# Reading a Nanobody Interface, Substitution by Substitution

The target is a Tetracyclin repressor-like C-terminal domain-containing protein from unclassified Candidatus Eisenbacteria.

Target sequence: MDDPEHDFWHAVDAIRERDPRYRREAYAFLMAALGHAVASLPAERRMDPQRRHLSGGELVDGAVALARREFGVMAPTVFREWGVTRAEDLGVMVFQLVEAGQLSARPEDRLEDFAGGPDLLERLGDEARTGPGPARA

Starting nanobody, with residues numbered sequentially along the chain: QVQLVQSGGGLVQAGGSLRLSCAASVRLSRFEWTGWYRQAPGKQRELVADILNDGGTLYADSGKGRFTISRDNAKNTVYLQMNRLKPEDTAVYYCHAEGGLSWMPPAWGQGTQVTVSS

The two are predicted to dock like this:
């Protein structure tokens, strides 16, 4: 039986040969964020098959929470280095991992599930989220 | 195309034990939940047990204390050990594997009959 971690990095390297927008480390982080968000669901949701699945927005929420915990004030800088500056970037990586057989599959028309929320970098703790500007209105 | 192939099951006397197995054609780590549902005649399909990718387990009340779910990632196989079986455990048991996002459809095994005679 092949080593799952070796197969994961092989798949990521193949993705990046075709589309090098995102660093290798960002893909591993995304997998961790998905697991973290699922594990953080309340027990009543996890036991309810109709409510236990994350929306794209909930995955983004989990990624923000995990990034703030792991990187602190450096989280926006790490994400910029990874090329992950919009919530939609997380969606693109999910679809890439699905195409590479690292996540189970549905059609690509789900990108909108990741869009429409506040700026990702702002949520990671840039000035707009941590210190309101002097001008309002 | 995910394939889940079940084995185990059959006829057993009340108080007995069975072990169900479910082997996946892909790595189980691709899924956040792997586990078992069951459906008795005339009833809705119900969750029995799940194991999460991080190893956490969830059990429905119907089998709590009697059933144990486990997972062998090297073999891509999930197991359900069922002890102290009762006639009300009689059902078709389905293994499943599900992603964590709402648009990721579950994969299902073919089903196996468990019959517990009084």
């Amino acid at each position: 039986m092949d080593d799952p971690e070796h197969d994961f990095w092989h798949a990521v390297d193949a993705i990046r040969e075709r589309d090098p927008r995102y660093r290798r480390e960002a893909y591993a982080f995304l997998m961790a964020a998905l697991g973290h968000a699922v594990a953080s669901l309340p027990a009543e949701r996890r036991m309810d098959p109709q409510r236990r699945h994350l929306s794209g927005g909930e995955l983004v929420d989990g990624a923000v929470a995990l990034a703030r915990r792991e990187f602190g004030v450096m989280a926006p800088t790490v994400f910029r280095e990874w090329g992950v500056t919009r919530a939609e970037d997380l969606g693109v990586m999910v679809f890439q991992l699905v195409e590479a057989g690292q996540l189970s599959a549905r059609p690509e028309d789900r990108l909108e599930d990741f869009a429409g929320g506040p700026d990702l970098l702002e949520r990671l703790g840039d000035e707009a989220r941590t210190g309101p500007g002097p001008a309002r209105a | 195309q995910v394939q889940l192939v079940q084995s185990g099951g059959g006829l057993v006397q009340a108080g007995g034990s069975l072990r169900l197995s479910c082997a996946a054609s892909v790595r189980l780590s691709r899924f956040e939940w792997t586990g078992w549902y069951r459906q008795a005649p005339g009833k809705q399909r119900e969750l029995v047990a799940d194991i999460l990718n991080d190893g956490g387990t969830l059990y429905a009340d119907s089998g709590k204390g009697r059933f144990t779910i486990s997972r062998d990632n090297a073999k891509n196989t999930v197991y359900l050990q069922m002890n102290r079986l009762k006639p009300e455990d009689t059902a078709v048991y389905y293994c499943h594997a599900e992603g964590g996002l709402s648009w990721m459809p579950p994969a299902w095994g073919q089903g196996t009959q468990v019959t517990v005679s009084s």

Every change in binding described here is a prediction, not a measurement, and the structures are computed models too.

## The CDR3 tip and the CDR1 loop

Against the target, the p.Met104Glu variant is predicted to perform on par with the parent, our word for the best design so far, which here is the starting nanobody. Residue 104 sits in the binder's CDR3. Met104 lies against the target's Leu103; Glu104 instead meets Ser104 and Ala105, and its side chain hydrogen-bonds to the backbone of Ala105. The binder's Pro105 loses its contact with target Arg106. Perhaps the new polar contact merely offsets what is lost. The parent stays as it is.

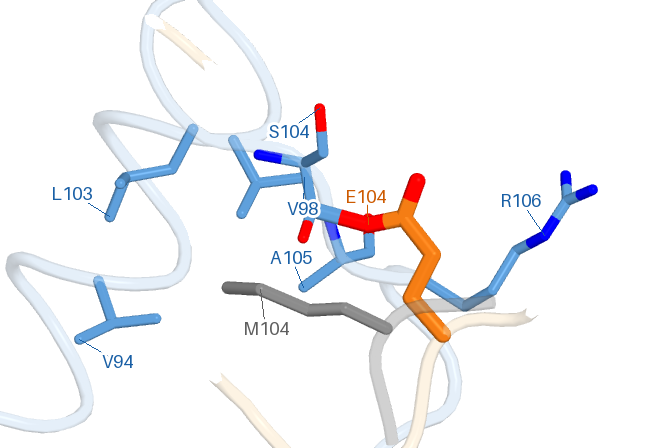
Close-up of p.Met104Glu, with the old side chain in gray, the new one in orange and the target's Val94, Val98, Leu103, Ser104, Ala105 and Arg106 in blue. Each close-up shows one of several predicted models, with close polar atoms joined by dashes; the text follows the consensus of the predictions, so the two can differ.

After p.Trp33Tyr in CDR1 and p.Ser102Lys in CDR3, the predicted affinity for the target is higher. Trp33 rests on the target's Val38 and Arg52. Tyr33 keeps both, adds Arg46, and hydrogen-bonds through its side chain to the backbone of Arg52. Residue 102 keeps its backbone pairing with target Leu54. Tyrosine, both aromatic and polar, plausibly suits this mixed surface, but the pair is not separated, so Lys102 may contribute. Both substitutions enter the parent.

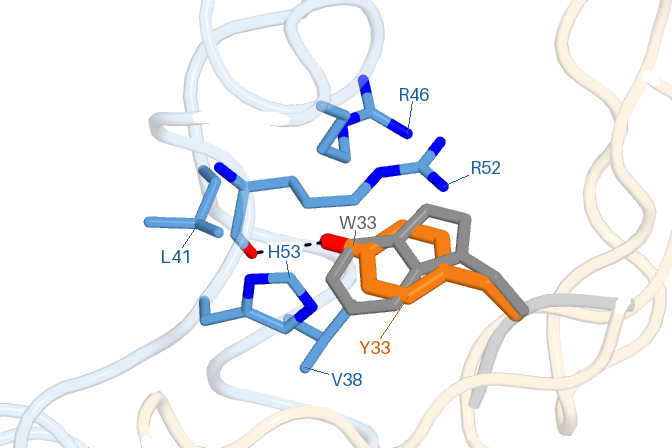
Close-up of p.Trp33Tyr beside the target's Val38, Leu41, Arg46, Arg52 and His53.

Here is the call for p.Arg30Val in CDR1 with p.Met104Glu in CDR3: predicted binding is up. Arg30 hydrogen-bonds to the backbone of the target's Gly101 and touches Gly101, Gln102 and Leu103. Val30 gives up Gly101 but keeps the other two, along with a backbone pairing to Ser104. The binder's Arg27 gains a hydrogen bond to Gln102. Glu104 now only grazes Arg106. Since p.Met104Glu alone made no difference in the earlier parent, Val30 is the likelier contributor, perhaps because a nonpolar side chain suits Leu103. Both changes are carried forward.

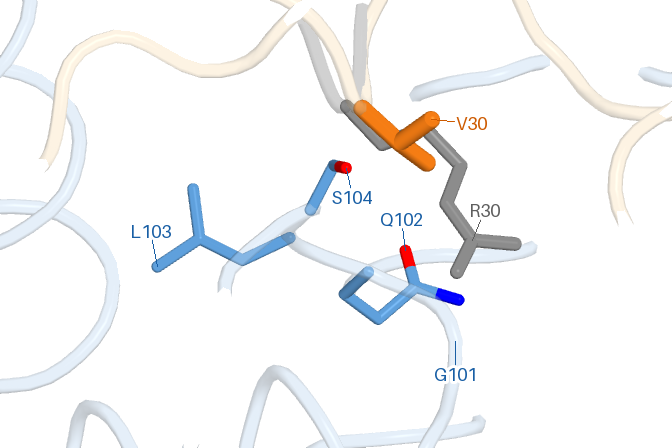
Close-up of p.Arg30Val beside the target's Gly101, Gln102, Leu103 and Ser104.

## CDR2 and the centre of the interface

If we introduce p.Asp50Tyr and p.Tyr59Phe, both in CDR2, what we expect to see is looser binding. Asp50 forms a salt bridge with the target's Arg52; Tyr50 still touches that arginine and hydrogen-bonds to it, but carries no charge. Residue 59 has little contact before and none after. The lost charge pairing is a reasonable explanation, though the two changes are not tested apart. The parent keeps Asp50 and Tyr59.

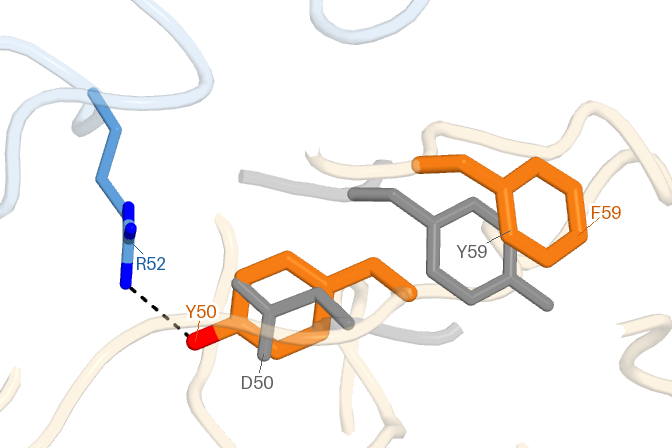
Close-up of p.Asp50Tyr beside the target's Arg52.

Against the target, the variant with p.Val30Ile in CDR1 and p.Leu58Phe in CDR2 is predicted to perform worse than the parent. Ile30 keeps Val30's contacts and adds Ser104, while Phe58 covers the same Arg46 and Met47 as Leu58. The binder's framework Leu47 loses its contact with target Met47. These small differences do not clearly explain the drop, and neither substitution can be blamed alone. The parent is unchanged.

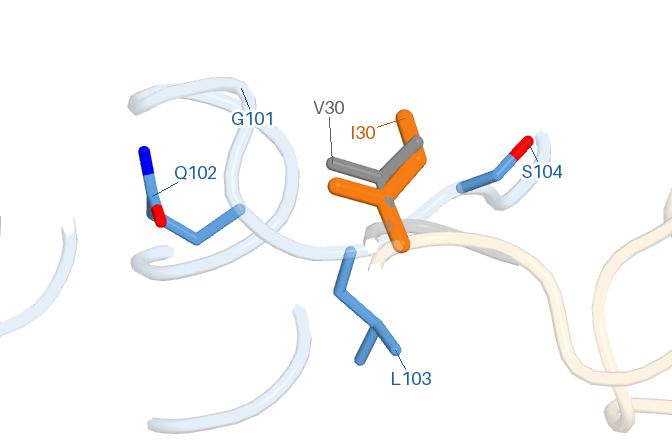
Close-up of p.Val30Ile beside the target's Gly101, Gln102, Leu103 and Ser104.

After p.Tyr33Trp in CDR1 and p.Gly100Phe in CDR3, the predicted affinity for the target is far lower. In the parent, Tyr33 contacts Val38 and Arg52, and Gly100 pairs backbone to backbone with Leu54. The variant yields no reliable binding arrangement, so there are no new contacts to read. Trp33 was accommodated in the starting design, which makes the bulk of Phe100 the likelier problem, but this is an inference. Neither change is kept.

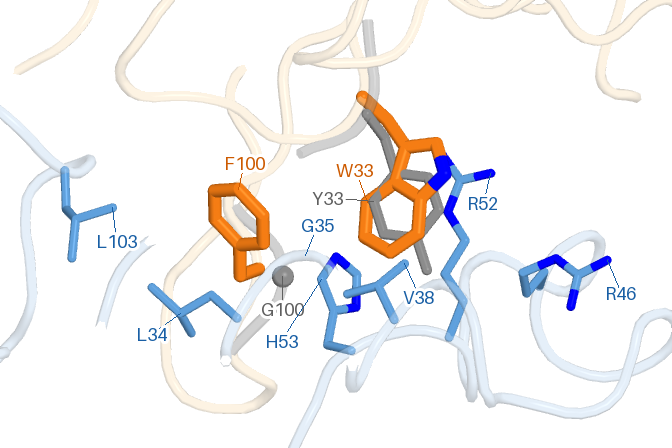
Close-up of p.Gly100Phe and p.Tyr33Trp beside the target's Leu34, Gly35, Val38, Arg46, Arg52, His53 and Leu103.

Here is the call for p.Val30His, a single substitution in CDR1: predicted binding is down. His30 gains a side-chain hydrogen bond to the backbone of the target's Gly101 and still touches Gln102, but loses Leu103 and the backbone pairing with Ser104. Arg27 also loses its hydrogen bond to Gln102. A polar ring seems a poorer match for Leu103 than valine's compact, nonpolar side chain. Val30 stays.

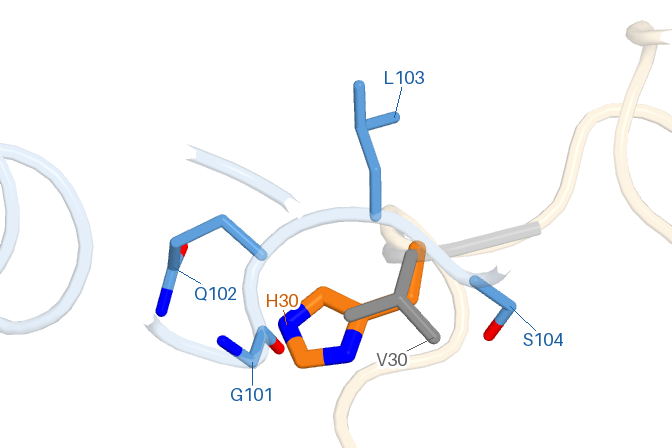
Close-up of p.Val30His beside the target's Gly101, Gln102, Leu103 and Ser104.

## From the CDR2 edge into CDR3

If we introduce p.Leu58Glu in CDR2 and p.Trp103Gly in CDR3, what we expect to see is tighter binding. Leu58 lies over the target's Arg46 and Met47; Glu58 keeps both and adds a salt bridge with Arg46. Trp103 covers Ala105 and Arg106, whereas Gly103 keeps only a backbone pairing with Arg106. The opposite charges of Glu58 and Arg46 offer a likely reason, but the benefit cannot be assigned to one change. Both join the parent.

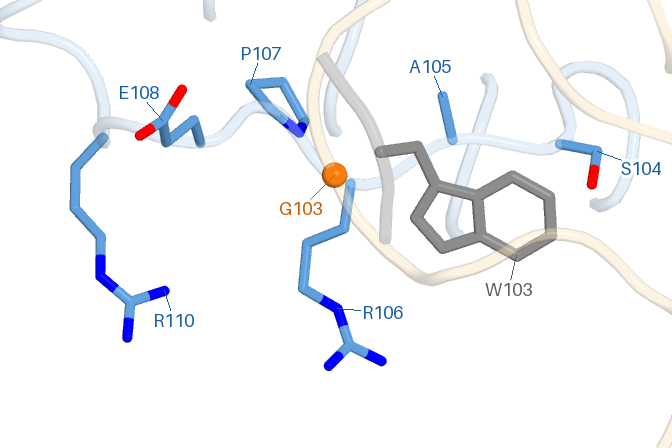
Close-up of p.Trp103Gly beside the target's Ser104, Ala105, Arg106, Pro107, Glu108 and Arg110.

Against the target, the variant with p.Arg27Lys in CDR1 and p.Leu101Asp in CDR3 is predicted to perform far worse than the parent. Arg27 touches Pro4 and hydrogen-bonds to Gln102. Leu101 sits among the target's Leu34, Leu54, Leu59 and Val94. No dependable arrangement emerges for the variant. Lysine preserves the positive charge at 27, while aspartate puts a negative charge into a nonpolar pocket, so Asp101 is the stronger suspect. The parent retains Arg27 and Leu101.

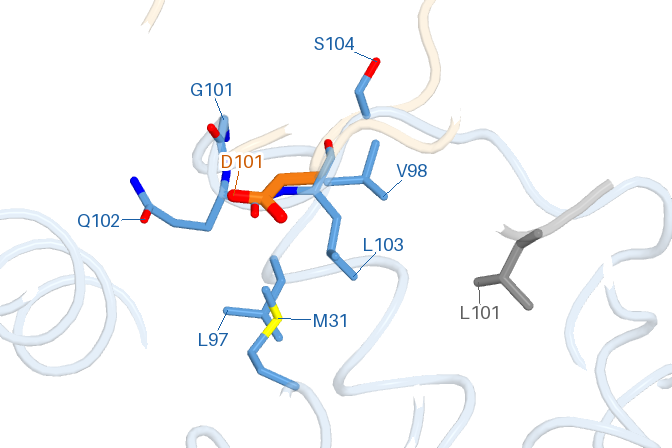
Close-up of p.Leu101Asp, laid onto the earlier design's pose, with the target's Met31, Leu97, Val98, Gly101, Gln102, Leu103 and Ser104.

After p.Val30Ser in CDR1 and p.Leu101Tyr in CDR3, the predicted affinity for the target is far lower. The binder moves to a different pose: Ser30 has no lasting contact, and Tyr101 leaves Leu101's pocket to meet Phe29 and Phe71. The larger, more polar tyrosine may not fit where leucine did, although Ser30 could also contribute. Neither is carried forward.

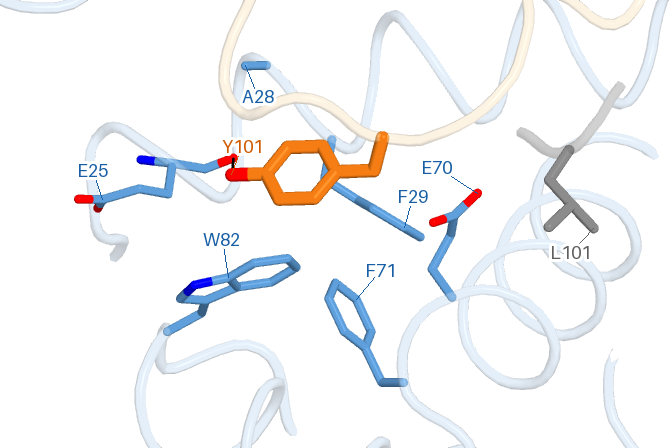
Close-up of p.Leu101Tyr, with the old binder laid onto the new pose, beside the target's Glu25, Ala28, Phe29, Glu70, Phe71 and Trp82.

Here is the call for p.Leu52Phe in CDR2 with p.Gly103Ala in CDR3: predicted binding is far down. Phe52 still rests on the target's Arg46, as Leu52 does. Ala103 loses Gly103's backbone pairing with Arg106 and keeps only a marginal contact there. Such modest changes do not account for so large a fall, and the two substitutions remain entangled. The parent keeps Leu52 and Gly103.

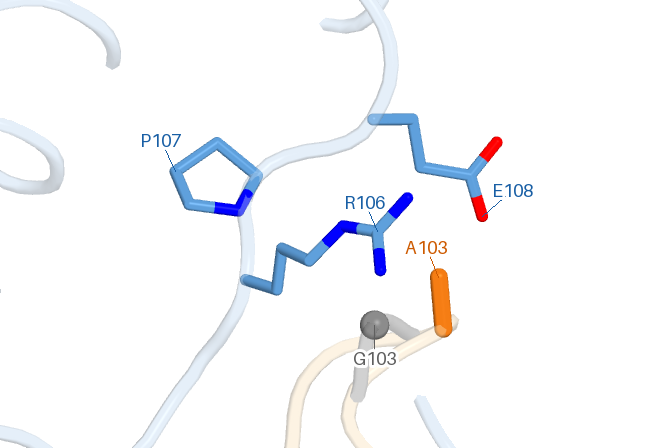
Close-up of p.Gly103Ala beside the target's Arg106, Pro107 and Glu108.

If we introduce p.Gly100Ala and p.Glu104Met, both in CDR3, what we expect to see is steady binding. Ala100 preserves the backbone pairing with the target's Leu54. Met104 replaces Glu104's salt bridge to Arg106 with simple contact. Elsewhere, the binder's Glu32 and Leu52 lose their contacts with Leu34 and Arg46. Alanine is probably small enough to be tolerated at 100. The parent is unchanged.

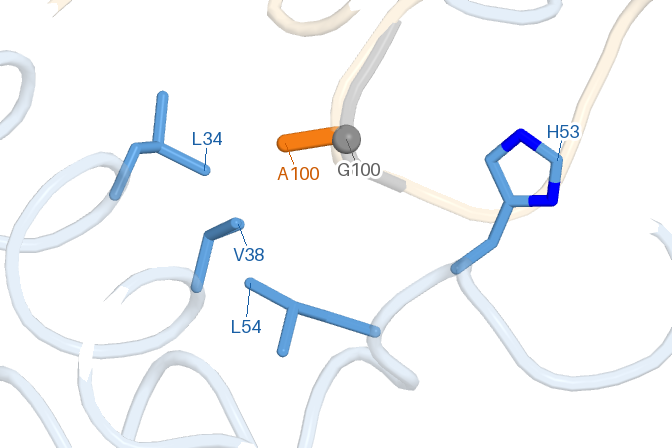
Close-up of p.Gly100Ala beside the target's Leu34, Val38, His53 and Leu54.

## The outer edge of CDR2 and the loops beside it

Against the target, the p.Asn53Arg variant is predicted to perform better than the parent. Asn53, in CDR2, has no steady contact with the target. Arg53 touches Met31 and hydrogen-bonds through its side chain to that residue's backbone. Two contacts disappear elsewhere: Tyr37 with Pro49, and the backbone of Gly99 with His53. The longer, polar arginine probably brings an idle position into use. This substitution stands alone, so the predicted gain belongs to it, and it enters the parent.

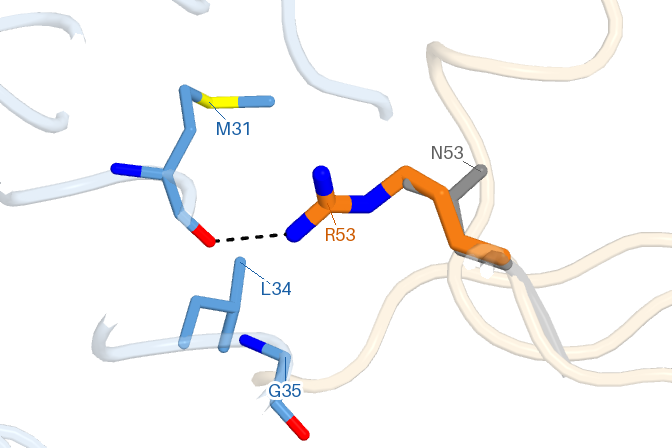
Close-up of p.Asn53Arg beside the target's Met31, Leu34 and Gly35.

After p.Tyr33Phe in CDR1 and p.Gly103Val in CDR3, the predicted affinity for the target is far lower. Phe33 still touches Val38 and Arg52 but loses Arg46 and the hydrogen bond to Arg52's backbone. Val103 gains a backbone hydrogen bond to Arg106, while Lys102 loses contact with His53 and Leu54. Phenylalanine lacks tyrosine's hydroxyl, which may explain part of the fall; Val103 is not cleared. The parent keeps Tyr33 and Gly103.

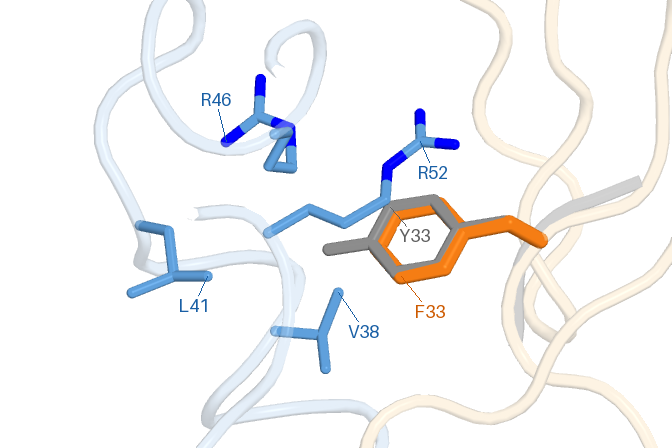
Close-up of p.Tyr33Phe beside the target's Val38, Leu41, Arg46 and Arg52.

Here is the call for p.Val30Ile in CDR1 with p.Gly100Ala in CDR3: predicted binding is flat. Ile30 retains Val30's contacts with Gln102, Leu103 and Ser104, and Ala100 retains the pairing with Leu54. Both replacements are modest and nonpolar, which probably helps preserve the interface. Small gains and losses elsewhere show no clear net effect. The parent is unchanged.

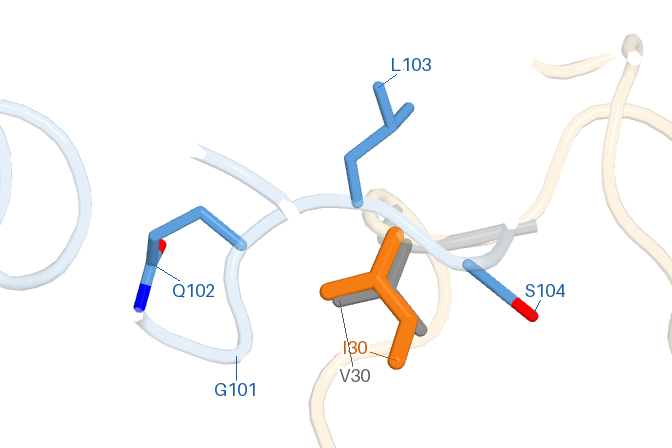
Close-up of p.Val30Ile beside the target's Gly101, Gln102, Leu103 and Ser104.

The best design overall is therefore the parent that took up p.Asn53Arg, and it is predicted to bind far better than the starting nanobody.

Final design: QVQLVQSGGGLVQAGGSLRLSCAASVRLSVFEYTGWYRQAPGKQRELVADILRDGGTEYADSGKGRFTISRDNAKNTVYLQMNRLKPEDTAVYYCHAEGGLKGEPPAWGQGTQVTVSS

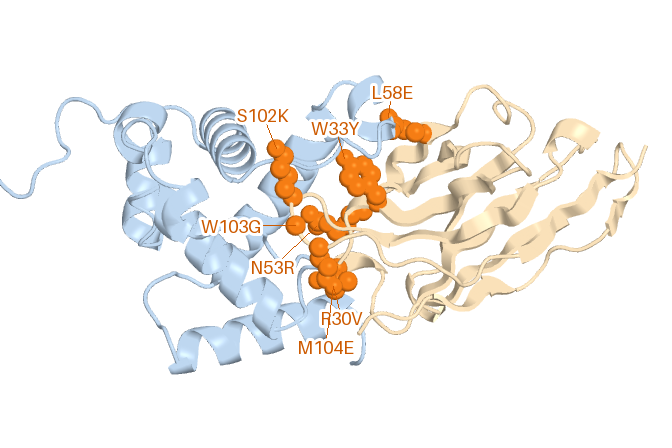
The whole final complex, with the target in pale blue, the binder in pale orange and the side chains that differ from the start as orange spheres.

## What this target wants from a binder

The predictions favor acidic side chains facing the target's arginines: Asp50 and Glu98 toward Arg52, and Glu58 toward Arg46. Glu98 is never varied, and the evidence for the other two comes from paired changes.

At 33, they favor tyrosine, which combines an aromatic face with a hydrogen bond. At 101, they favor leucine in its nonpolar pocket; aspartate and tyrosine both accompany severe predicted losses, though never alone. At 30, a compact nonpolar side chain looks best: valine is the safe choice, histidine is predicted to be worse on its own, and isoleucine gives mixed results in pairs.

Arginine at 53 has the clearest support, reaching Met31 by itself. Position 100 appears to accept glycine or alanine, but phenylalanine is a risk. Glycine is the prudent choice at 103, where alanine and valine both appear in much weaker variants, again with partners. Position 104 tolerates either methionine or glutamate, so it is a poor place to look for large gains.